Recognition of H-NS by an antibody Fv

A protein surface that mixes charged side chains, exposed backbone and nonpolar groups poses a problem of compensation: each polar group that a binder buries gives up water and needs a partner in return. The site considered here, a patch of helices and loops on the nucleoid protein H-NS from Betaproteobacteria, was of this kind. Every structure and outcome described was computed, and none came from measurement.

Target sequence: MDLSKLDFAGLQNLKADVEAEMKRREQEERTKAKKQIMELARTYGLNLEEVLTKVSAGSARKSAEAKFRHPSRPDITWSGRGRKPAWVQEHLDGGGALQDLAI

Starting Fv: VH: QVQLVQSGAEVKKPGASVKVSCKASGYTLTKKAKHWVRQAPGQGLEWMGRIGLEAGQLKYAPRLQDRVTMTRDTSTSTVYMELSSLRSEDTAVYYCARLTSTNRGGGGYWGQGTTVTVSS VL: DVVMTQSPLSLPVTLGQPASISCKSSQSVTYNDGSIFLNWFQQRPGQSPRRLIYEGSSRDSGVPDRFSGSGSGTDFTLKISRVEAEDVGVYYCMQMYFSPLTFGQGTRLEIK

Structure prediction before any mutation:
Amino acid sequence: MDLSKLDFAGLQNLKADVEAEMKRREQEERTKAKKQIMELARTYGLNLEEVLTKVSAGSARKSAEAKFRHPSRPDITWSGRGRKPAWVQEHLDGGGALQDLAI
Amino acid sequence: QVQLVQSGAEVKKPGASVKVSCKASGYTLTKKAKHWVRQAPGQGLEWMGRIGLEAGQLKYAPRLQDRVTMTRDTSTSTVYMELSSLRSEDTAVYYCARLTSTNRGGGGYWGQGTTVTVSS
Amino acid sequence: DVVMTQSPLSLPVTLGQPASISCKSSQSVTYNDGSIFLNWFQQRPGQSPRRLIYEGSSRDSGVPDRFSGSGSGTDFTLKISRVEAEDVGVYYCMQMYFSPLTFGQGTRLEIK
Repeated sequence: MDLSKLDFAGLQNLKADVEAEMKRREQEERTKAKKQIMELARTYGLNLEEVLTKVSAGSARKSAEAKFRHPSRPDITWSGRGRKPAWVQEHLDGGGALQDLAI
Repeated sequence: QVQLVQSGAEVKKPGASVKVSCKASGYTLTKKAKHWVRQAPGQGLEWMGRIGLEAGQLKYAPRLQDRVTMTRDTSTSTVYMELSSLRSEDTAVYYCARLTSTNRGGGGYWGQGTTVTVSS
Repeated sequence: DVVMTQSPLSLPVTLGQPASISCKSSQSVTYNDGSIFLNWFQQRPGQSPRRLIYEGSSRDSGVPDRFSGSGSGTDFTLKISRVEAEDVGVYYCMQMYFSPLTFGQGTRLEIK
């Protein structure tokens, strides 16, 4: 693909498409990995379903302490307490709903 | 001049598709997310979705997500709403609008509306 | 989806008299910092909607001061202190706390 043939809007669209496909493939690989982990847990008599739930709950619990996440920077979060961060306000000013940002 | 100008009225048969355009002019509107809202004759307002410059600003109403597609052309400051598999209940005036929860970002601007009639 | 319920749906009013429109949401549309995600719109006959109130109580630019909004949480009210002939139309509340955005059914204000 010749990136020099795309205007700036074309580059933005390509970036968005690539990011969407990467997210879809990550979800597929995660499902596949969970299946393999469950099979190992059954083989060794582990309650790995509970451990996987705790890992997911641990991640969700860390995210639940953070109630909102930046739409393009997943490492940036907000607890929902205190003054709204600039990125939350920018989302609202741009016409978004507050709960679009909820984890 | 700050305004949202929509394409003209459309008459369609059931099963067809319609694509409505909304051109933004004015500094406060050209790079802002646009919402699509429709109103069936004699009925209230129904939010269809929104589209902005970033992928995260694209959102469809769940009732319509299988039939609606929103796109944009940033070089012309135009957004599009396409509704496929039209039914008679899709007969409505379709508005593009700038909706915000705040006083910033140019909230409160609506296009003139585009009448779409679906009849056999 | 958040259901927005307006009452009354039809509101005949004598010129110069006050009018009051209720909007109730099925879930709170007020965040715990006091932010209110509730708008009011006016649609005059044959026209596109126009925003009157944002953030529950703040008048948009050019909106007469006879319009006022109040409420929080799930209960909101739009008041017109003295109804004028130009106020004929349908009034909608809309929440922007959740997606999908949802409107009330509308309140048709008429001069009797």

Residues were numbered sequentially along each chain, with antibody residues marked heavy or light. In the starting model, the third heavy loop lay against target Gln89, Asp93 and Gly94, while heavy Arg50 and light Ser99 converged on target Asp100. Aromatic side chains of the light chain gathered around target Leu98, and light Asp33 and Ser35 met target Lys84. Each mutant was made from the best design so far, the incumbent, and compared with it.

The first mutant had glutamine in place of heavy Lys32, a residue of the first heavy loop with no steady target contact. It ranked higher and became the incumbent. The glutamine only grazed target Asp93 and Gly94, while heavy Thr102 gained packing against target Leu92. The benefit may therefore have been indirect, through the seating of the third heavy loop.

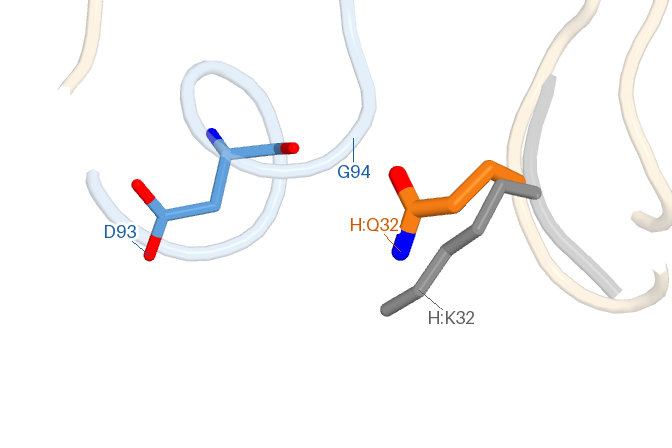
Glutamine (orange) in place of heavy Lys32 (gray), with target Asp93 and Gly94 (blue). Throughout, dashed lines are the polar contacts of just the one model drawn; some don't hold up in repeat predictions, and the text doesn't count them.

In the third heavy loop, glycine was put in place of Leu99, which had made only glancing contact with target Gly95. Predicted affinity fell sharply. The glycine still brushed that residue, but the pose shifted, heavy His35 lost its hydrogen bond to the target Gly95 backbone, and heavy Thr102 left target Leu92. The leucine probably supported a loop shape that flexible glycine could not hold.

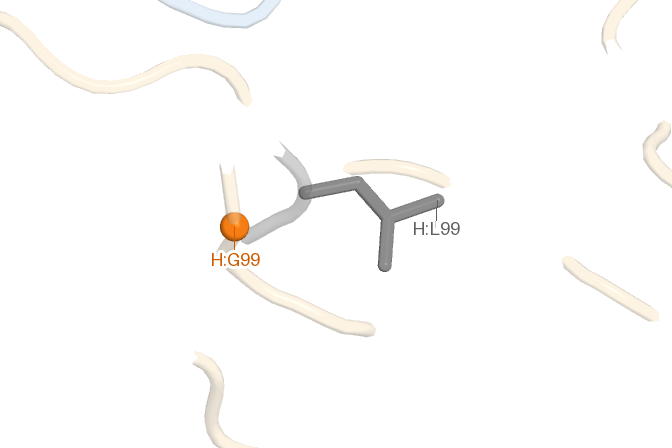
Glycine in place of heavy Leu99.

Threonine was tried in place of heavy Arg50, which had formed a salt bridge from the second heavy loop to target Asp100. This mutant was far less likely to bind, by the model. No reliable pose emerged, so its contacts could not be read, although removal of the charge pair was a plausible cause.

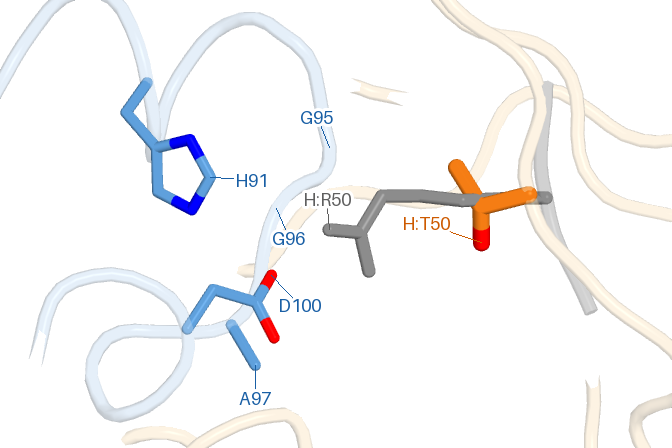
Threonine in place of heavy Arg50, with target His91, Gly95, Gly96, Ala97 and Asp100.

Tyr31, in the first light loop, rested against target Phe68, Trp78, Gly80 and Leu98 and hydrogen-bonded to the backbone of that glycine. With threonine in its place, the ranking was about the same, and the incumbent stayed. Threonine scarcely reached target Leu98, and light Asp33 lost its salt bridge to target Lys84. New links may have compensated: a salt bridge from heavy Lys59 to target Asp100, and a backbone hydrogen bond between light Met96 and target Leu98.

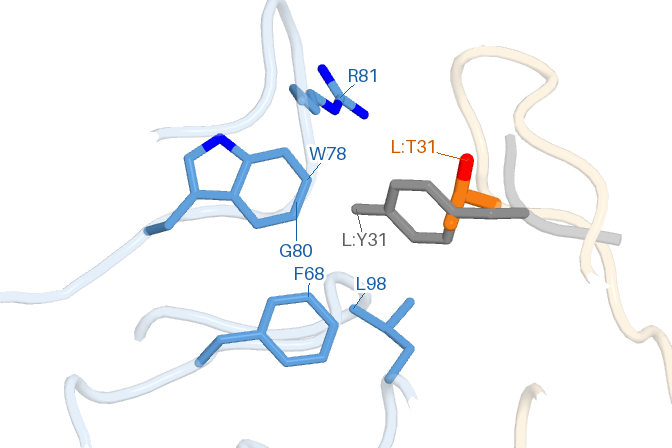
Threonine in place of light Tyr31, with target Phe68, Trp78, Gly80, Arg81 and Leu98.

The next mutation put threonine in place of light Ser99, a hydrogen-bond partner of target Asp100 in the third light loop. Predicted affinity hardly moved, and serine was retained. The bond survived a shift in pose, suggesting that either small hydroxyl side chain could serve.

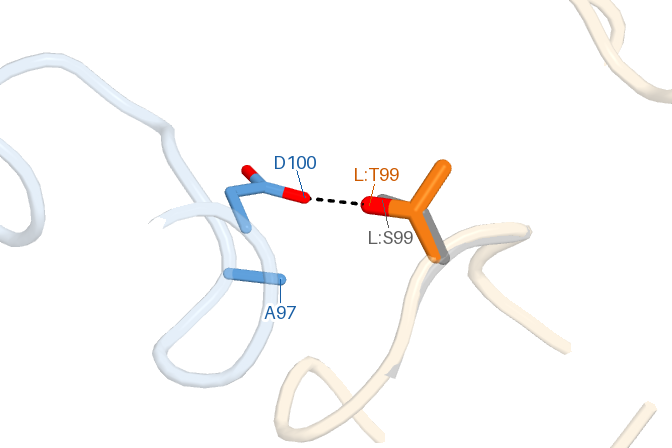
Threonine in place of light Ser99, with target Ala97 and Asp100.

Arginine in place of light Ser99 offered the same target aspartate a positive charge instead of a hydroxyl. The mutant ranked far lower. A salt bridge did form, but the pose changed and light Tyr97 lost a hydrogen bond to target Gln99. Accommodating the long side chain apparently cost more than the charge pair returned.

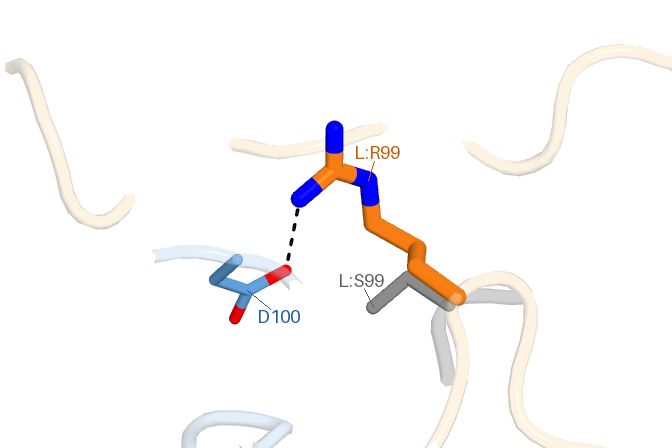
Arginine in place of light Ser99, with target Asp100.

Alanine was then put in place of heavy Arg50, the salt-bridge partner of target Asp100. The result was inferior by the score. Alanine made no lasting contact, and in a shifted pose heavy Lys59 packed and paired with the aspartate, while light Met96 gained a backbone bond to target Leu98. The lysine seemed an incomplete substitute for the arginine.

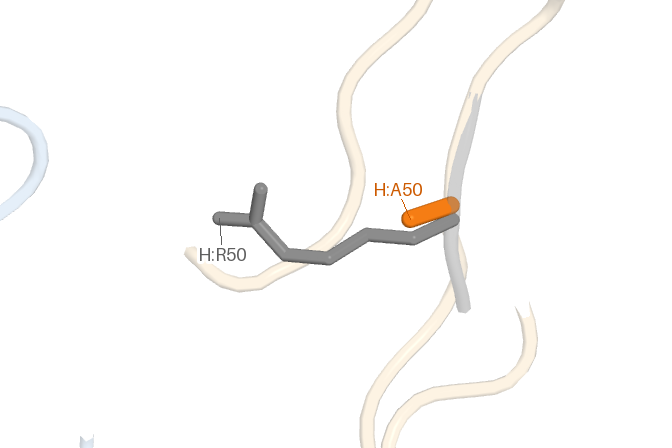
Alanine in place of heavy Arg50.

Alanine in place of light Ser35 removed a hydroxyl in the first light loop that had bonded to target Lys84. Predicted affinity fell. The alanine had no steady partner and the pose moved. Heavy Arg98 picked up a hydrogen bond to the backbone of target Asp93, which apparently did not repay the loss at the lysine.

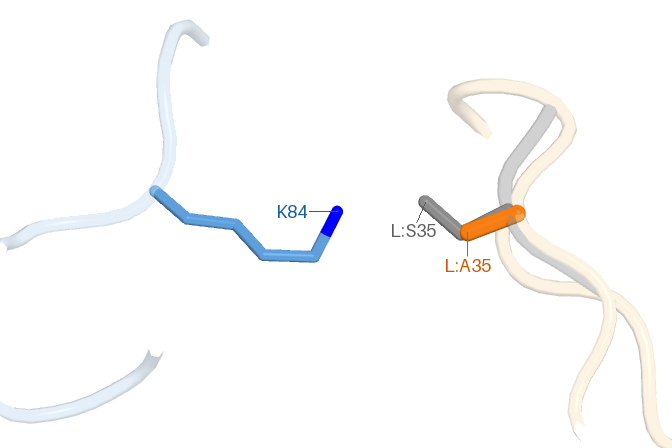
Alanine in place of light Ser35, with target Lys84.

Another mutant carried tyrosine in place of heavy Gly56, which sat in the second heavy loop without any persistent target contact. It was more likely to bind, by the model, and became the incumbent, with heavy Gln32 retained. The tyrosine lay against Pro71 and Ser72 in a target loop. Aromatic faces pack well against proline, and this added surface probably explained the gain.

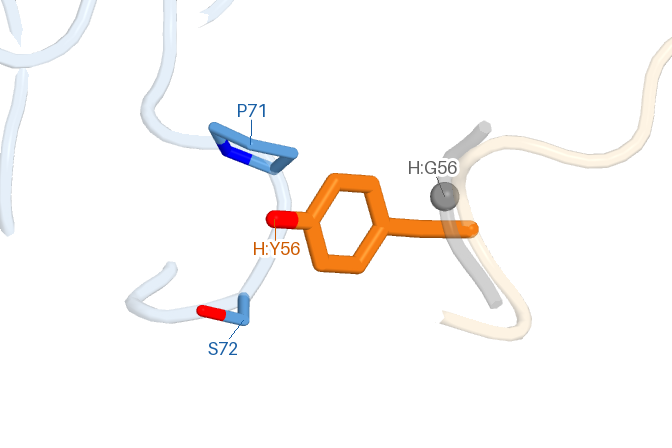
Tyrosine in place of heavy Gly56, with target Pro71 and Ser72.

On this background, methionine was put in place of light Tyr31, whose ring had covered target Phe68, Trp78, Gly80 and Leu98. The two designs were about level by the score, so tyrosine stayed. Methionine kept that packing except at Phe68 but lacked the hydrogen bond, and heavy Tyr56 lost touch with target Ser72. A flexible nonpolar chain seemed an adequate cover for the patch.

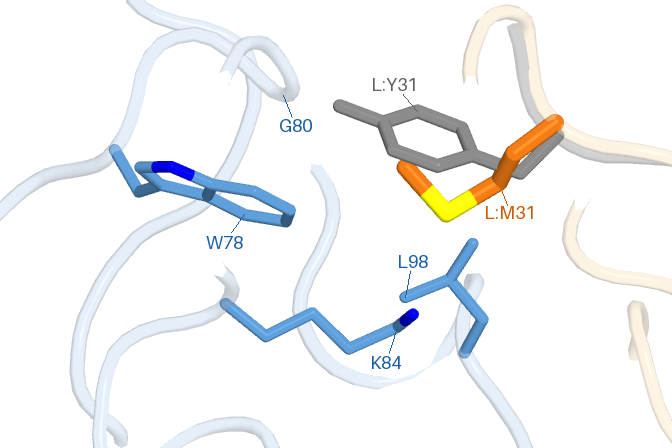
Methionine in place of light Tyr31, with target Trp78, Gly80, Lys84 and Leu98.

Leucine in place of heavy Tyr56 exchanged the ring lying on target Pro71 and Ser72 for a branched aliphatic group. This mutant ranked lower. The pose shifted and leucine reached only the proline, which suggested that the length or flat face of tyrosine mattered.

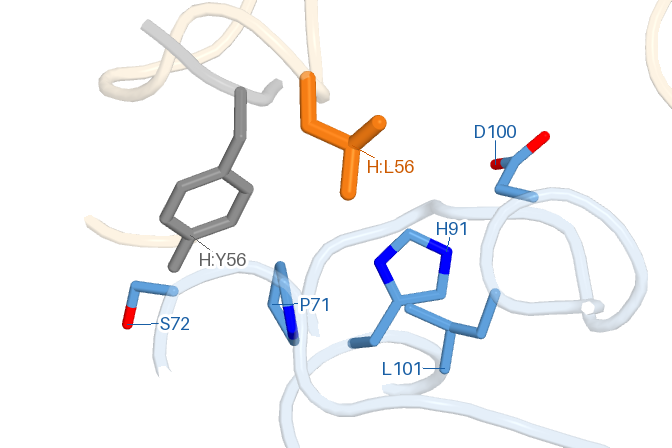
Leucine in place of heavy Tyr56, with target Pro71, Ser72, His91, Asp100 and Leu101.

Leucine was also tried in place of light Tyr31, with its nonpolar contacts and its bond to target Gly80. Predicted affinity was essentially unchanged, and the incumbent stood. Leucine met target Phe68, Trp78 and Leu98 but not Gly80. Light Met96 gained a backbone bond to target Leu98 while heavy Tyr56 slipped off target Ser72, so gains and losses may have cancelled.

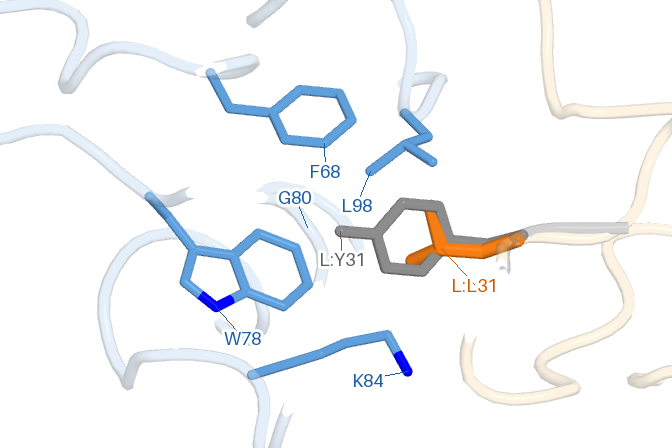
Leucine in place of light Tyr31, with target Phe68, Trp78, Gly80, Lys84 and Leu98.

Lysine in place of light Ser99 replaced the hydroxyl bonded to target Asp100 with a long, charged chain. The mutant was far inferior by the score. Lysine only skimmed target Gln99 and Asp100, and light Tyr97 again lost a hydrogen bond to target Gln99. As with arginine, the position seemed poorly suited to a long cation.

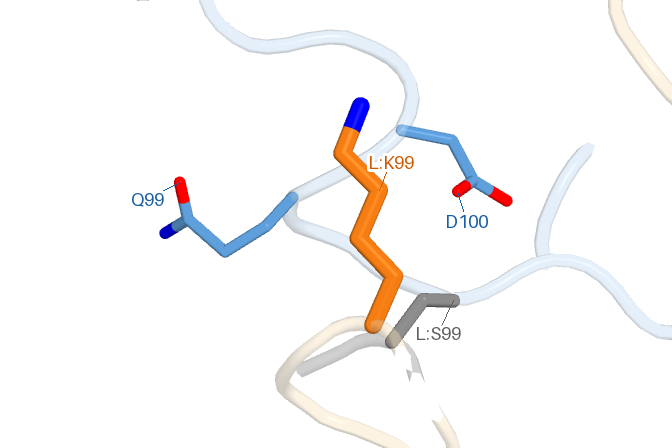
Lysine in place of light Ser99, with target Gln99 and Asp100.

Phenylalanine in place of light Tyr31 kept the ring and removed the hydroxyl, the likely donor to the target Gly80 backbone. Predicted affinity rose, and this mutant became the incumbent. The hydrogen bond was gone, but packing against target Phe68, Trp78, Gly80 and Leu98 remained. The hydroxyl may have cost more in lost hydration than its bond repaid. That would also fit the ties with threonine, methionine and leucine, which shed the phenolic group's burden along with some of its packing.

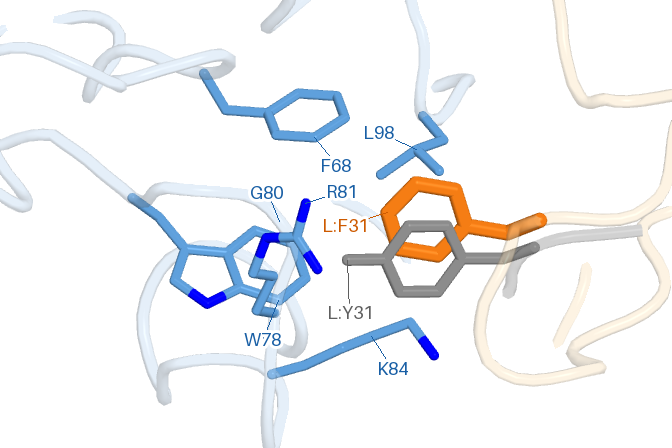
Phenylalanine in place of light Tyr31, with target Phe68, Trp78, Gly80, Arg81, Lys84 and Leu98.

Arginine was put in place of light Ser99 in this incumbent too, where the serine still bonded to target Asp100. The mutant was less likely to bind, by the model. Arginine formed the salt bridge and light Met96 gained a backbone bond to target Leu98, yet light Tyr97 once more lost a bond to target Gln99. The recurring loss pointed to a disturbance of the third light loop.

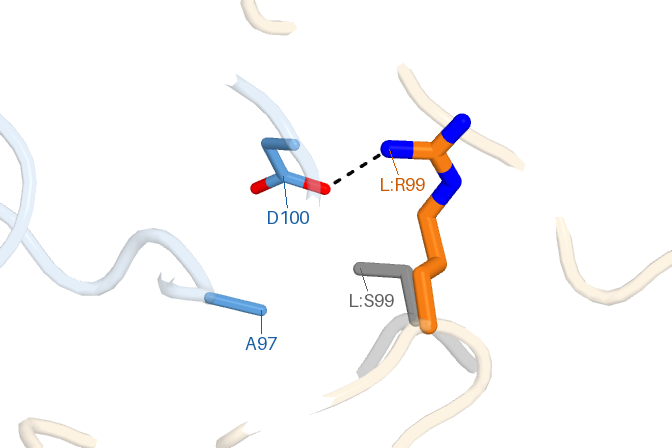
Arginine in place of light Ser99, with target Ala97 and Asp100.

The best design overall thus carried glutamine in place of heavy Lys32, tyrosine in place of heavy Gly56 and phenylalanine in place of light Tyr31. It ranked far higher than the start, and its interface was predicted with confidence.

Final Fv: VH: QVQLVQSGAEVKKPGASVKVSCKASGYTLTKQAKHWVRQAPGQGLEWMGRIGLEAYQLKYAPRLQDRVTMTRDTSTSTVYMELSSLRSEDTAVYYCARLTSTNRGGGGYWGQGTTVTVSS VL: DVVMTQSPLSLPVTLGQPASISCKSSQSVTFNDGSIFLNWFQQRPGQSPRRLIYEGSSRDSGVPDRFSGSGSGTDFTLKISRVEAEDVGVYYCMQMYFSPLTFGQGTRLEIK

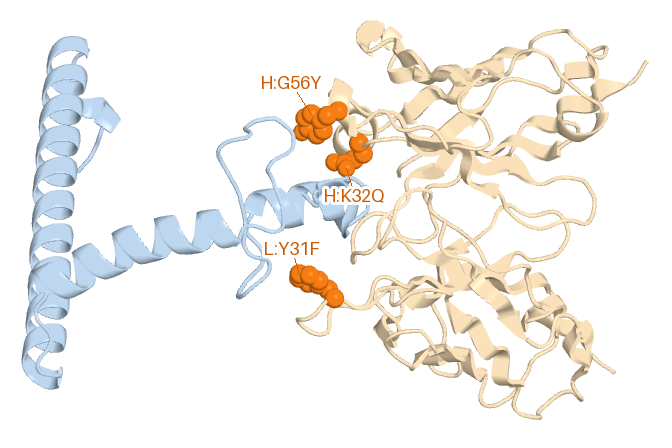
The final complex, with the target pale blue, the binder pale orange and the side chains that differ from the start as orange spheres.

Against the target's charges, the predictions favored arginine at heavy 50 and a small hydroxyl residue at light 99 for Asp100, and serine at light 35, beside light Asp33, for Lys84. On its nonpolar surfaces they favored rings: tyrosine at heavy 56 over target Pro71, and phenylalanine at the otherwise tolerant light 31 against target Phe68, Trp78 and Leu98. Light Phe37 and Tyr97 and heavy His35 and Thr102 also carried the modelled interface, although they were never varied. At its margin, glutamine was preferred to lysine at heavy 32, and leucine to glycine at heavy 99. The changes to avoid, by the model, were removing the polar partners at heavy 50 or light 35, stripping the side chain from heavy 99, and placing a long cation at light 99, despite the aspartate nearby.